The binder, a nanobody, covers a mixed surface on the translation repressor RelE from Alphaproteobacteria: an N-terminal loop with aromatic side chains, a second loop leading into an arginine-bearing helix, and an acidic stretch beside a strand leucine. All structures and binding outcomes here are computed, and none is measured.

Target sequence: MNKPFWKVVFTTKSEKTFFKLEVKVQKQIQGYLRTKIATSMNPRRLGKPLSGKLSGFWRYRVGDYRLICSIQDDELIVLMVTIGHRKDIYH

Starting nanobody: QVKLEESGGGLVQAGGSLRLSCAASGRTSSIYSTGWFRQTPGKERELVAAIFWRGGRTHYADSVKGRFTISRDNAKSTVYLQMNSLKPEDTAVYYCAASIRNSPKDYWGPGTQVTVSS

Predicted starting complex, target first:
Amino acid sequence: MNKPFWKVVFTTKSEKTFFKLEVKVQKQIQGYLRTKIATSMNPRRLGKPLSGKLSGFWRYRVGDYRLICSIQDDELIVLMVTIGHRKDIYH
Amino acid sequence: QVKLEESGGGLVQAGGSLRLSCAASGRTSSIYSTGWFRQTPGKERELVAAIFWRGGRTHYADSVKGRFTISRDNAKSTVYLQMNSLKPEDTAVYYCAASIRNSPKDYWGPGTQVTVSS
């Protein structure tokens, strides 16, 4: 099996949030992460940087959900920190 | 800014070897990884091999494992791709690309042609 260059890792909190999502949403997020992010390509080619209190984090969008990540270049890890619905994450 | 230039391509018979070089200049201290990609006409670029600065870890496409070796010389800011046991299927334009810390931008070389005759 091909070993991806970038690895996606969840924090304990984000993992709990992920498994509480509807299975359809879980599949959508997993598909996006596996095909677009956990690859040999620069993970910052997609998504956008965050500012303000979340400066230093990166955000991806999958449907109505936002994935807030810490991209760790030296470890080749995209660390999933927060997963939330777009309405909730702006509150 | 980083500039990349590939060299070492050419024509080689099947079963032969070539060594590609990727020389980097400019702000090379910000590079965290360098990779080799290849492309044939009408197809998307595919990753061949990559090396990153921390720990010298490497990654290879399944199609080249055991035949190709990526390495680097940090003193010269140069990354190499040693290609052994070449096959006609390895014929492509080979590009090196460098990824920069905290940046969405990758830097690419202009590419070098590798042609493997049967």

Substitutions are always in the binder, and RelE residues are marked as the target's. Each mutant is built on and compared with the baseline, the best design so far, which begins as the starting nanobody.

Mutant 1 combines Y32->R in CDR1 with R101->H and D106->Y in CDR3. Y32 rests against target W6, D73 and L76, R101 forms a salt bridge with target D74, and D106 hydrogen-bonds to target N42. Compared with the baseline, the set is predicted to reduce affinity. No reliable pose emerges, and with packing, charge and hydrogen bonding altered together, the blame cannot be divided.

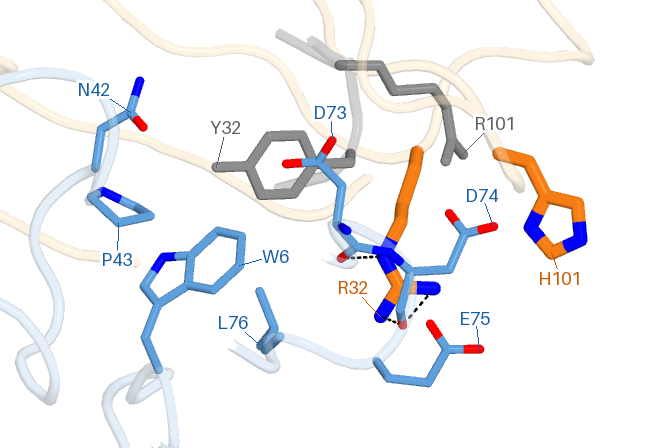
Y32->R and R101->H near target W6, D73, D74 and L76, with old side chains gray, new ones orange and target residues blue. These views use one predicted model apiece and draw its polar contacts as dashes; some don't hold up in repeat predictions, and the text doesn't count them.

Mutant 2 is P104->E in CDR3, where the proline lies against target R44 and its backbone hydrogen-bonds to target N42. In this model, the substitution appears to leave the binder worse at binding. Its placement becomes uncertain. Glutamate could in principle pair with the arginine, but that apparently does not make up for losing the ring.

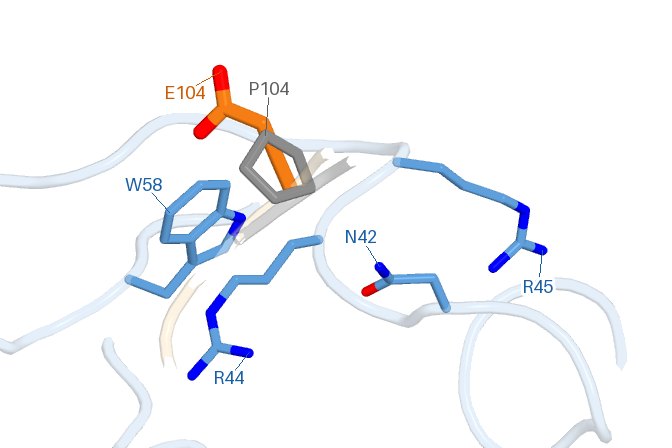
P104->E beside target N42, R44, R45 and W58.

Mutant 3 carries R54->H and H59->Q in CDR2, plus P104->Q. R54 touches target D74 and pairs with target E75, H59 meets target K3 and F5, and P104 meets target N42 and R44. The combination is likely detrimental to modelled binding. Without a dependable pose, any of the three could be responsible.

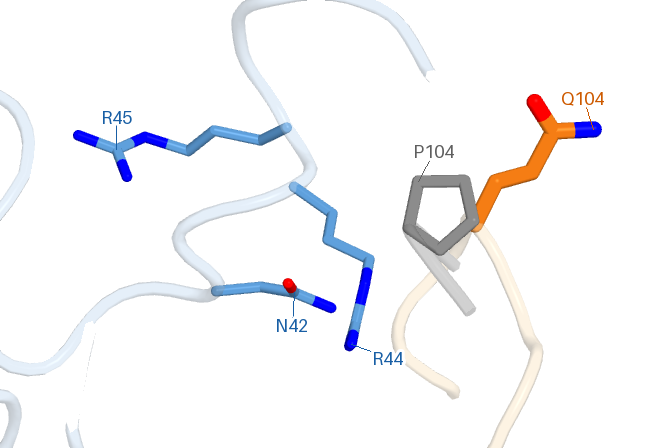
P104->Q, overlaid on the earlier pose, with target N42, R44 and R45.

Mutant 4 is I100->S, at a CDR3 position with no consistent target contact. The substitution is predicted to disfavor binding, and the complex is poorly defined. Contacts do not explain this, though isoleucine may support the loop's shape.

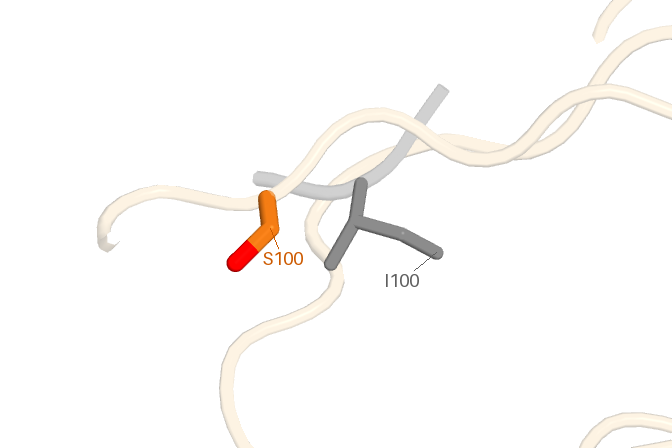
I100->S, with no target residue close enough to draw.

Mutant 5 is P104->D, replacing the proline next to target N42 and R44 with a shorter acid. The computed result is a regression from the baseline, with no settled pose. Glutamate and aspartate both lose alone, and glutamine loses in company, suggesting that proline's rigidity or packing matters here.

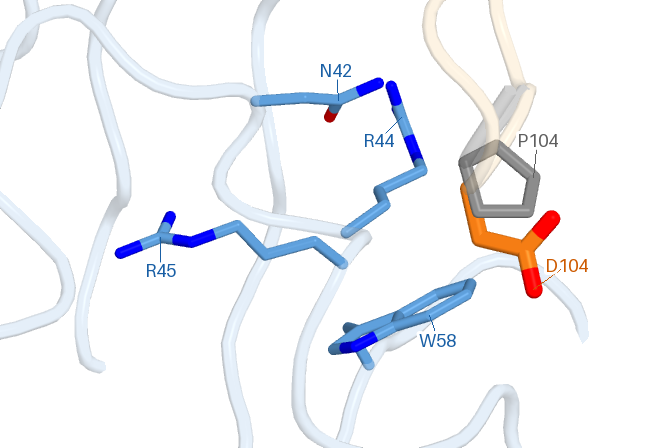
P104->D beside target N42, R44, R45 and W58.

Mutant 6 is K105->L, at a CDR3 lysine that only grazes target N42. It is predicted to reduce affinity. The binder cannot be placed reliably, and so faint an original contact offers little explanation.

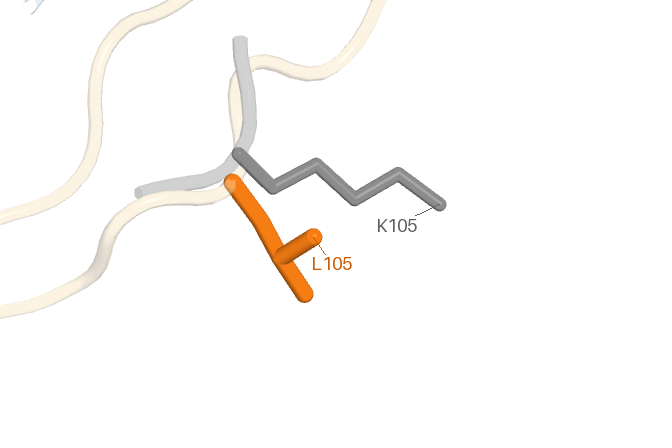
K105->L, with no target residue within drawing range.

Mutant 7 pairs R54->K with N102->G in CDR3. R54 engages target D74 and E75, while the backbone of N102 hydrogen-bonds to target D73. In this model, the pair appears to leave the binder better at binding. The contacts are unchanged, salt bridge included, so they do not explain the gain. Glycine might ease the turn, but neither substitution is isolated. Both enter the baseline.

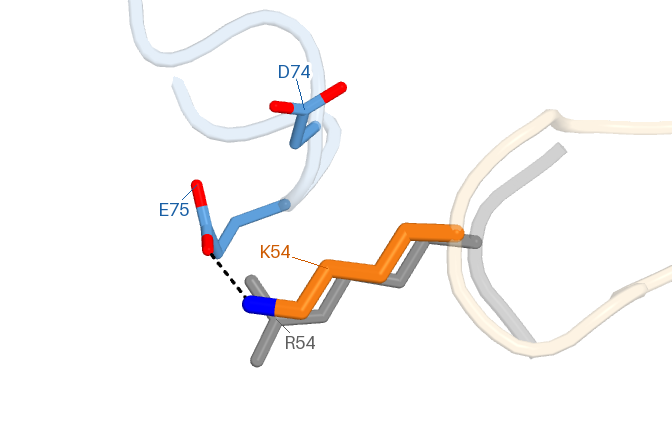
R54->K beside target D74 and E75.

Mutant 8 combines H59->L, G102->K and S103->E. H59 leans on target F5, and the backbones of G102 and S103 bond to target D73 and N42, respectively. The set is likely detrimental to predicted binding. All these contacts survive, leaving the cause unclear; new charges or lost flexibility in CDR3 may contribute.

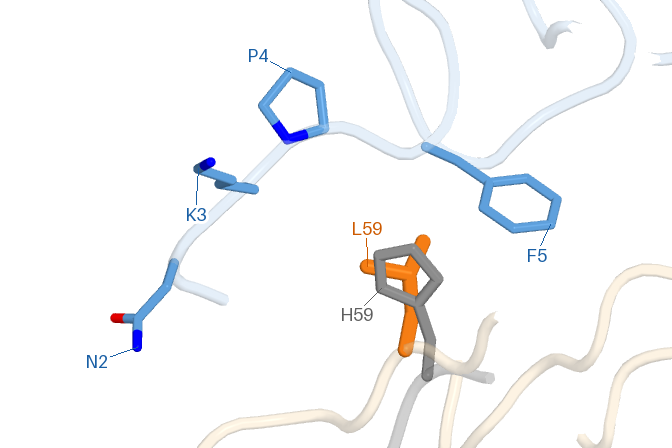
H59->L near target N2, K3, P4 and F5.

Mutant 9 carries K105->E and D106->A. K105 brushes target N42, and D106 hydrogen-bonds to it. The pair is predicted to strongly disfavor binding, and no trustworthy pose remains. Alanine's side chain cannot accept a hydrogen bond, a plausible cost, but the neighboring charge reversal could also matter.

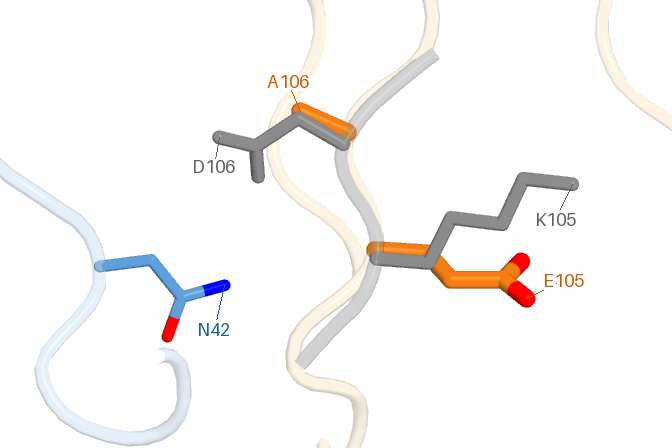
K105->E and D106->A with target N42.

Mutant 10 joins Y32->K with F52->I in CDR2. Y32 sits against target W6, D73 and L76, and F52 against target F5 and L76. The computed result is a large regression, with the binder's position unresolved. Removing both rings probably weakens packing on this largely hydrophobic patch.

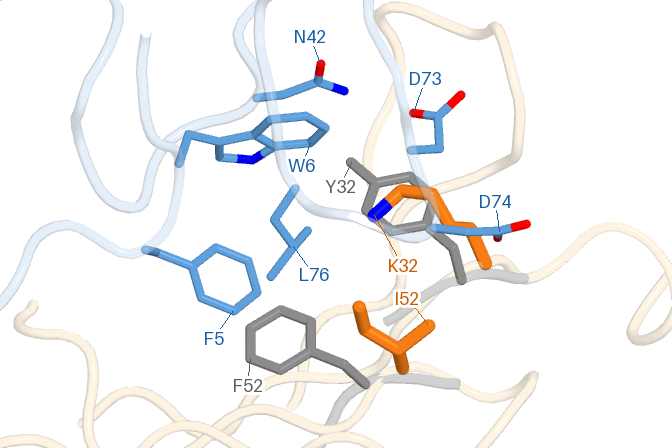
Y32->K and F52->I among target F5, W6, D73 and L76.

Mutant 11 combines G102->Y and P104->E. The glycine backbone bonds to target D73, and the proline contacts target N42 and R44. The pair is predicted to reduce affinity sharply, and yields no clear pose. P104->E already loses alone, so the tyrosine's share is unknown.

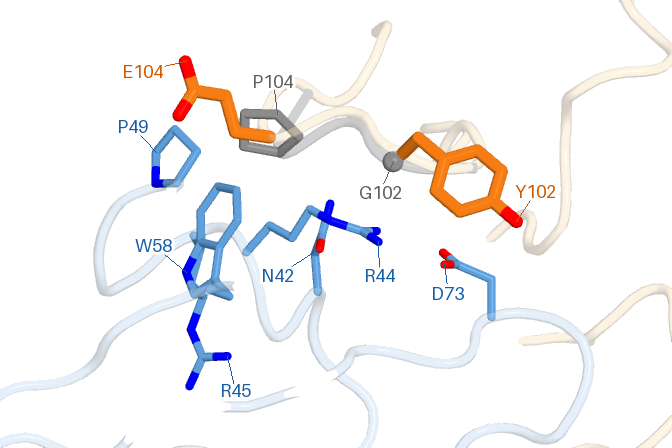
G102->Y and P104->E near target N42, R44, W58 and D73.

Mutant 12 is Y32->K alone, removing the ring that meets target W6, D73 and L76. In this model, it appears to leave the binder far worse at binding, with no dependable placement. Despite the nearby acid, this site seems to need a broad aromatic face more than a positive charge.

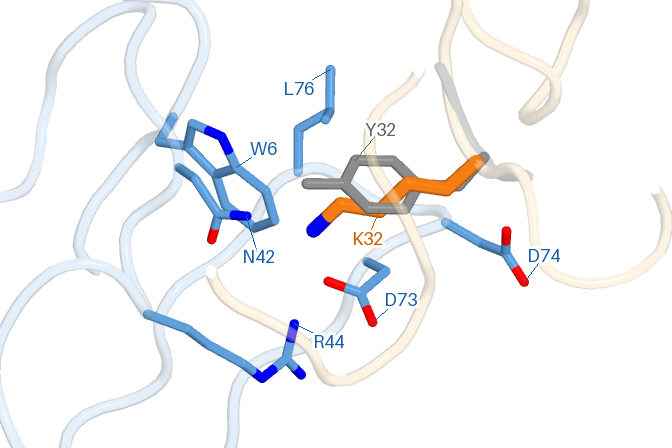
Y32->K, overlaid on the earlier pose, with target W6, D73 and L76.

Mutant 13 carries Y32->R, K54->L and I100->L. Y32 occupies the patch by target W6, K54 pairs with target E75, and I100 just reaches target R44. The set is likely very detrimental to modelled binding. New contacts cannot be assigned. The loss fits the other mutants with a cation at position 32, though removing the salt bridge may add to it.

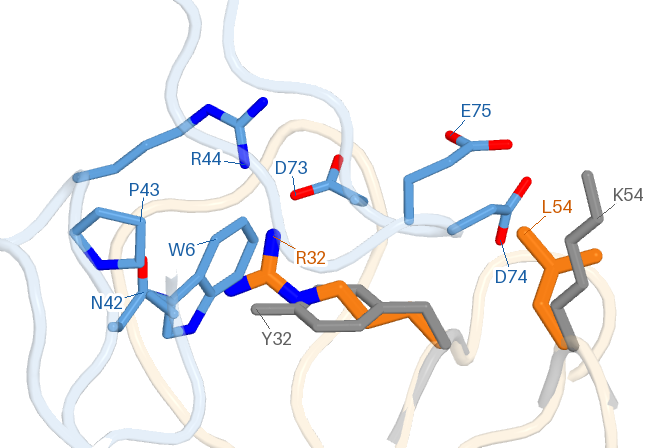
Y32->R and K54->L, overlaid on the earlier pose, with target W6, D73, D74 and E75.

Mutant 14 combines Y32->F and S33->T in CDR1 with R57->K in CDR2. Y32 contacts target W6, D73 and L76, S33 has no steady partner, and R57 skims target F5 and L76. Together they are predicted to strongly favor binding. F32 keeps the tyrosine's partners, while T33 and K57 both settle against target F5. Elsewhere, H59 gains target P4 and S40, and framework K65 reaches target N2. K54 stops packing against target D74, and P104 loses its backbone bond to target N42. Closer enclosure of target F5 may explain the gain, but no single substitution can claim it. All three enter the baseline.

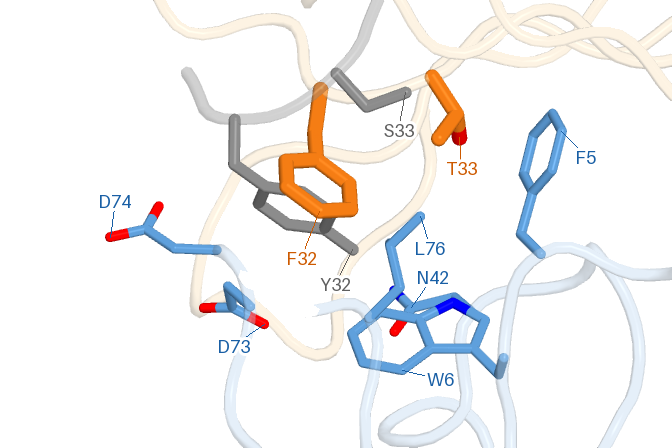
Y32->F and S33->T among target F5, W6, D73 and L76.

Mutant 15 is A50->S in CDR2, where the alanine touches target F5. The computed result is a large regression, without a reliable pose. Serine adds only a hydroxyl, which suggests that a polar group is poorly tolerated against this ring.

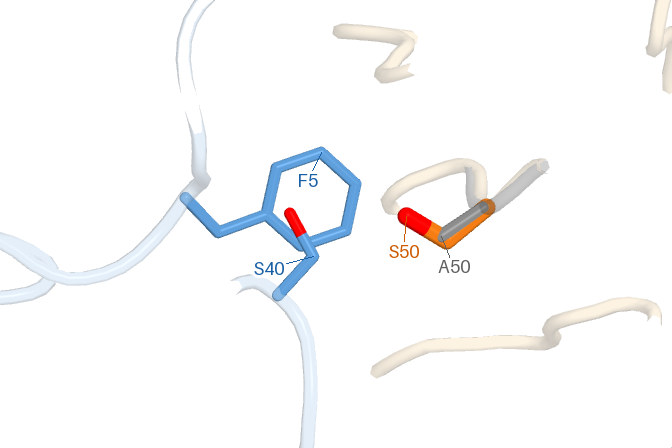
A50->S, overlaid on the earlier pose, with target F5 and S40.

Mutant 16 carries K57->G, G102->R and S103->N. K57 lies along target F5, while G102 and S103 make backbone bonds to target D73 and N42. The set is predicted to reduce affinity greatly, and the complex is ill defined. Lost packing at 57 or added bulk at 102 could each be the cause.

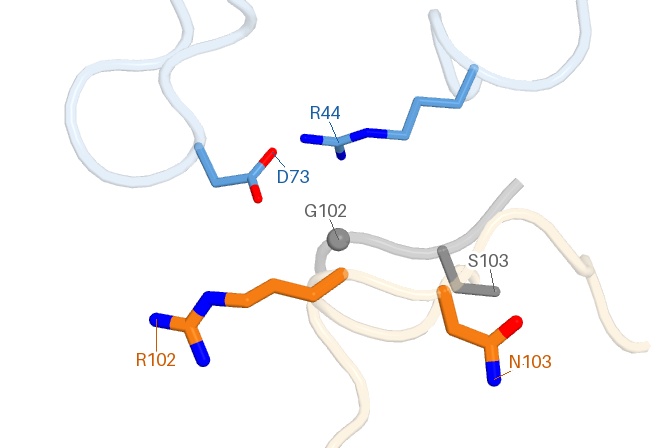
G102->R and S103->N, overlaid on the earlier pose, with target R44 and D73.

Mutant 17 combines A50->F, K57->I and H59->V. All three old residues touch target F5, and H59 also contacts target N2, K3 and P4 and hydrogen-bonds to target S40. In this model, the set appears to leave the binder far worse at binding. No convincing pose is found. Phenylalanine may overfill the alanine's space, and valine cannot reproduce histidine's side-chain hydrogen bonding.

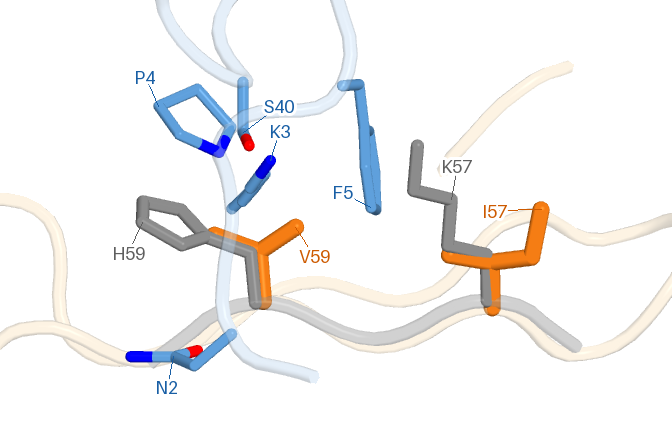
H59->V and K57->I, overlaid on the earlier pose, with target N2, K3, P4, F5 and S40.

Mutant 18 is F52->R, replacing the ring that rests on target F5 and L76. Relative to the baseline, it is likely beneficial for predicted binding. R52 keeps both partners, while G102 loses its backbone bond to target D73. Arginine's long chain may supply the packing while its charge suits the acidic stretch nearby, but no new salt bridge appears, so the contacts leave the gain unexplained. The substitution is kept.

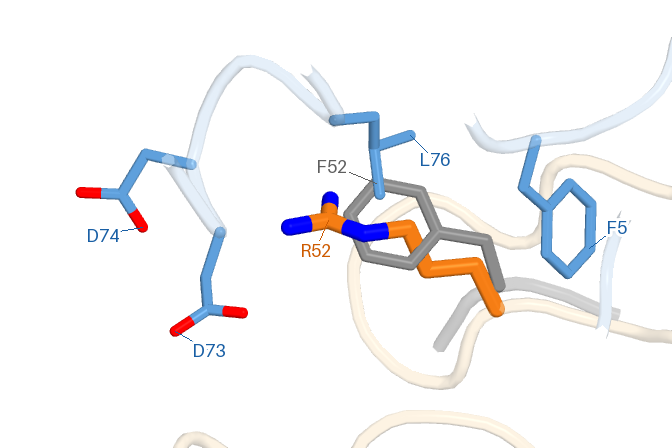
F52->R near target F5, D73, D74 and L76.

The best design overall is mutant 18, which carries Y32->F, S33->T, F52->R, R54->K, R57->K and N102->G. It is predicted to bind far better than the starting nanobody, with a confidently modelled interface.

Final sequence: QVKLEESGGGLVQAGGSLRLSCAASGRTSSIFTTGWFRQTPGKERELVAAIRWKGGKTHYADSVKGRFTISRDNAKSTVYLQMNSLKPEDTAVYYCAASIRGSPKDYWGPGTQVTVSS

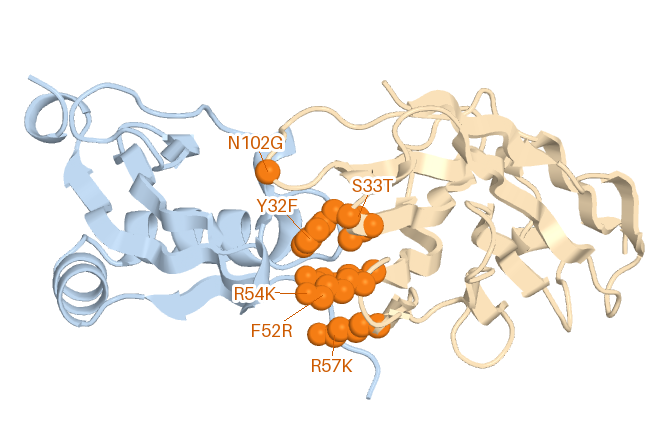
The whole final complex, with the target pale blue, the binder pale orange and side chains that differ from the start as orange spheres.

The predictions favor a binder that surrounds target F5, here with T33, a small nonpolar A50, the long chains of R52 and K57, and H59, which also hydrogen-bonds to target S40. They favor an aromatic ring at binder position 32 against target W6 and L76, whereas position 52 does better with arginine than with phenylalanine. In CDR3, the preferred design keeps a positive R101 for target D74, the S103 backbone and an acidic D106 for target N42, and P104 against target R44 and W58. Framework F37, L47, Y60 and K65 extend the interface over target M41, S40 and N2.

The clearest things to avoid, each predicted to hurt on its own, are lysine at 32, serine at 50, an acid at 104, serine at 100 and leucine at 105, the last two despite little target contact. Large side chains at 50 or 102 and replacements for H59 also look unfavorable, although they appear only alongside other substitutions.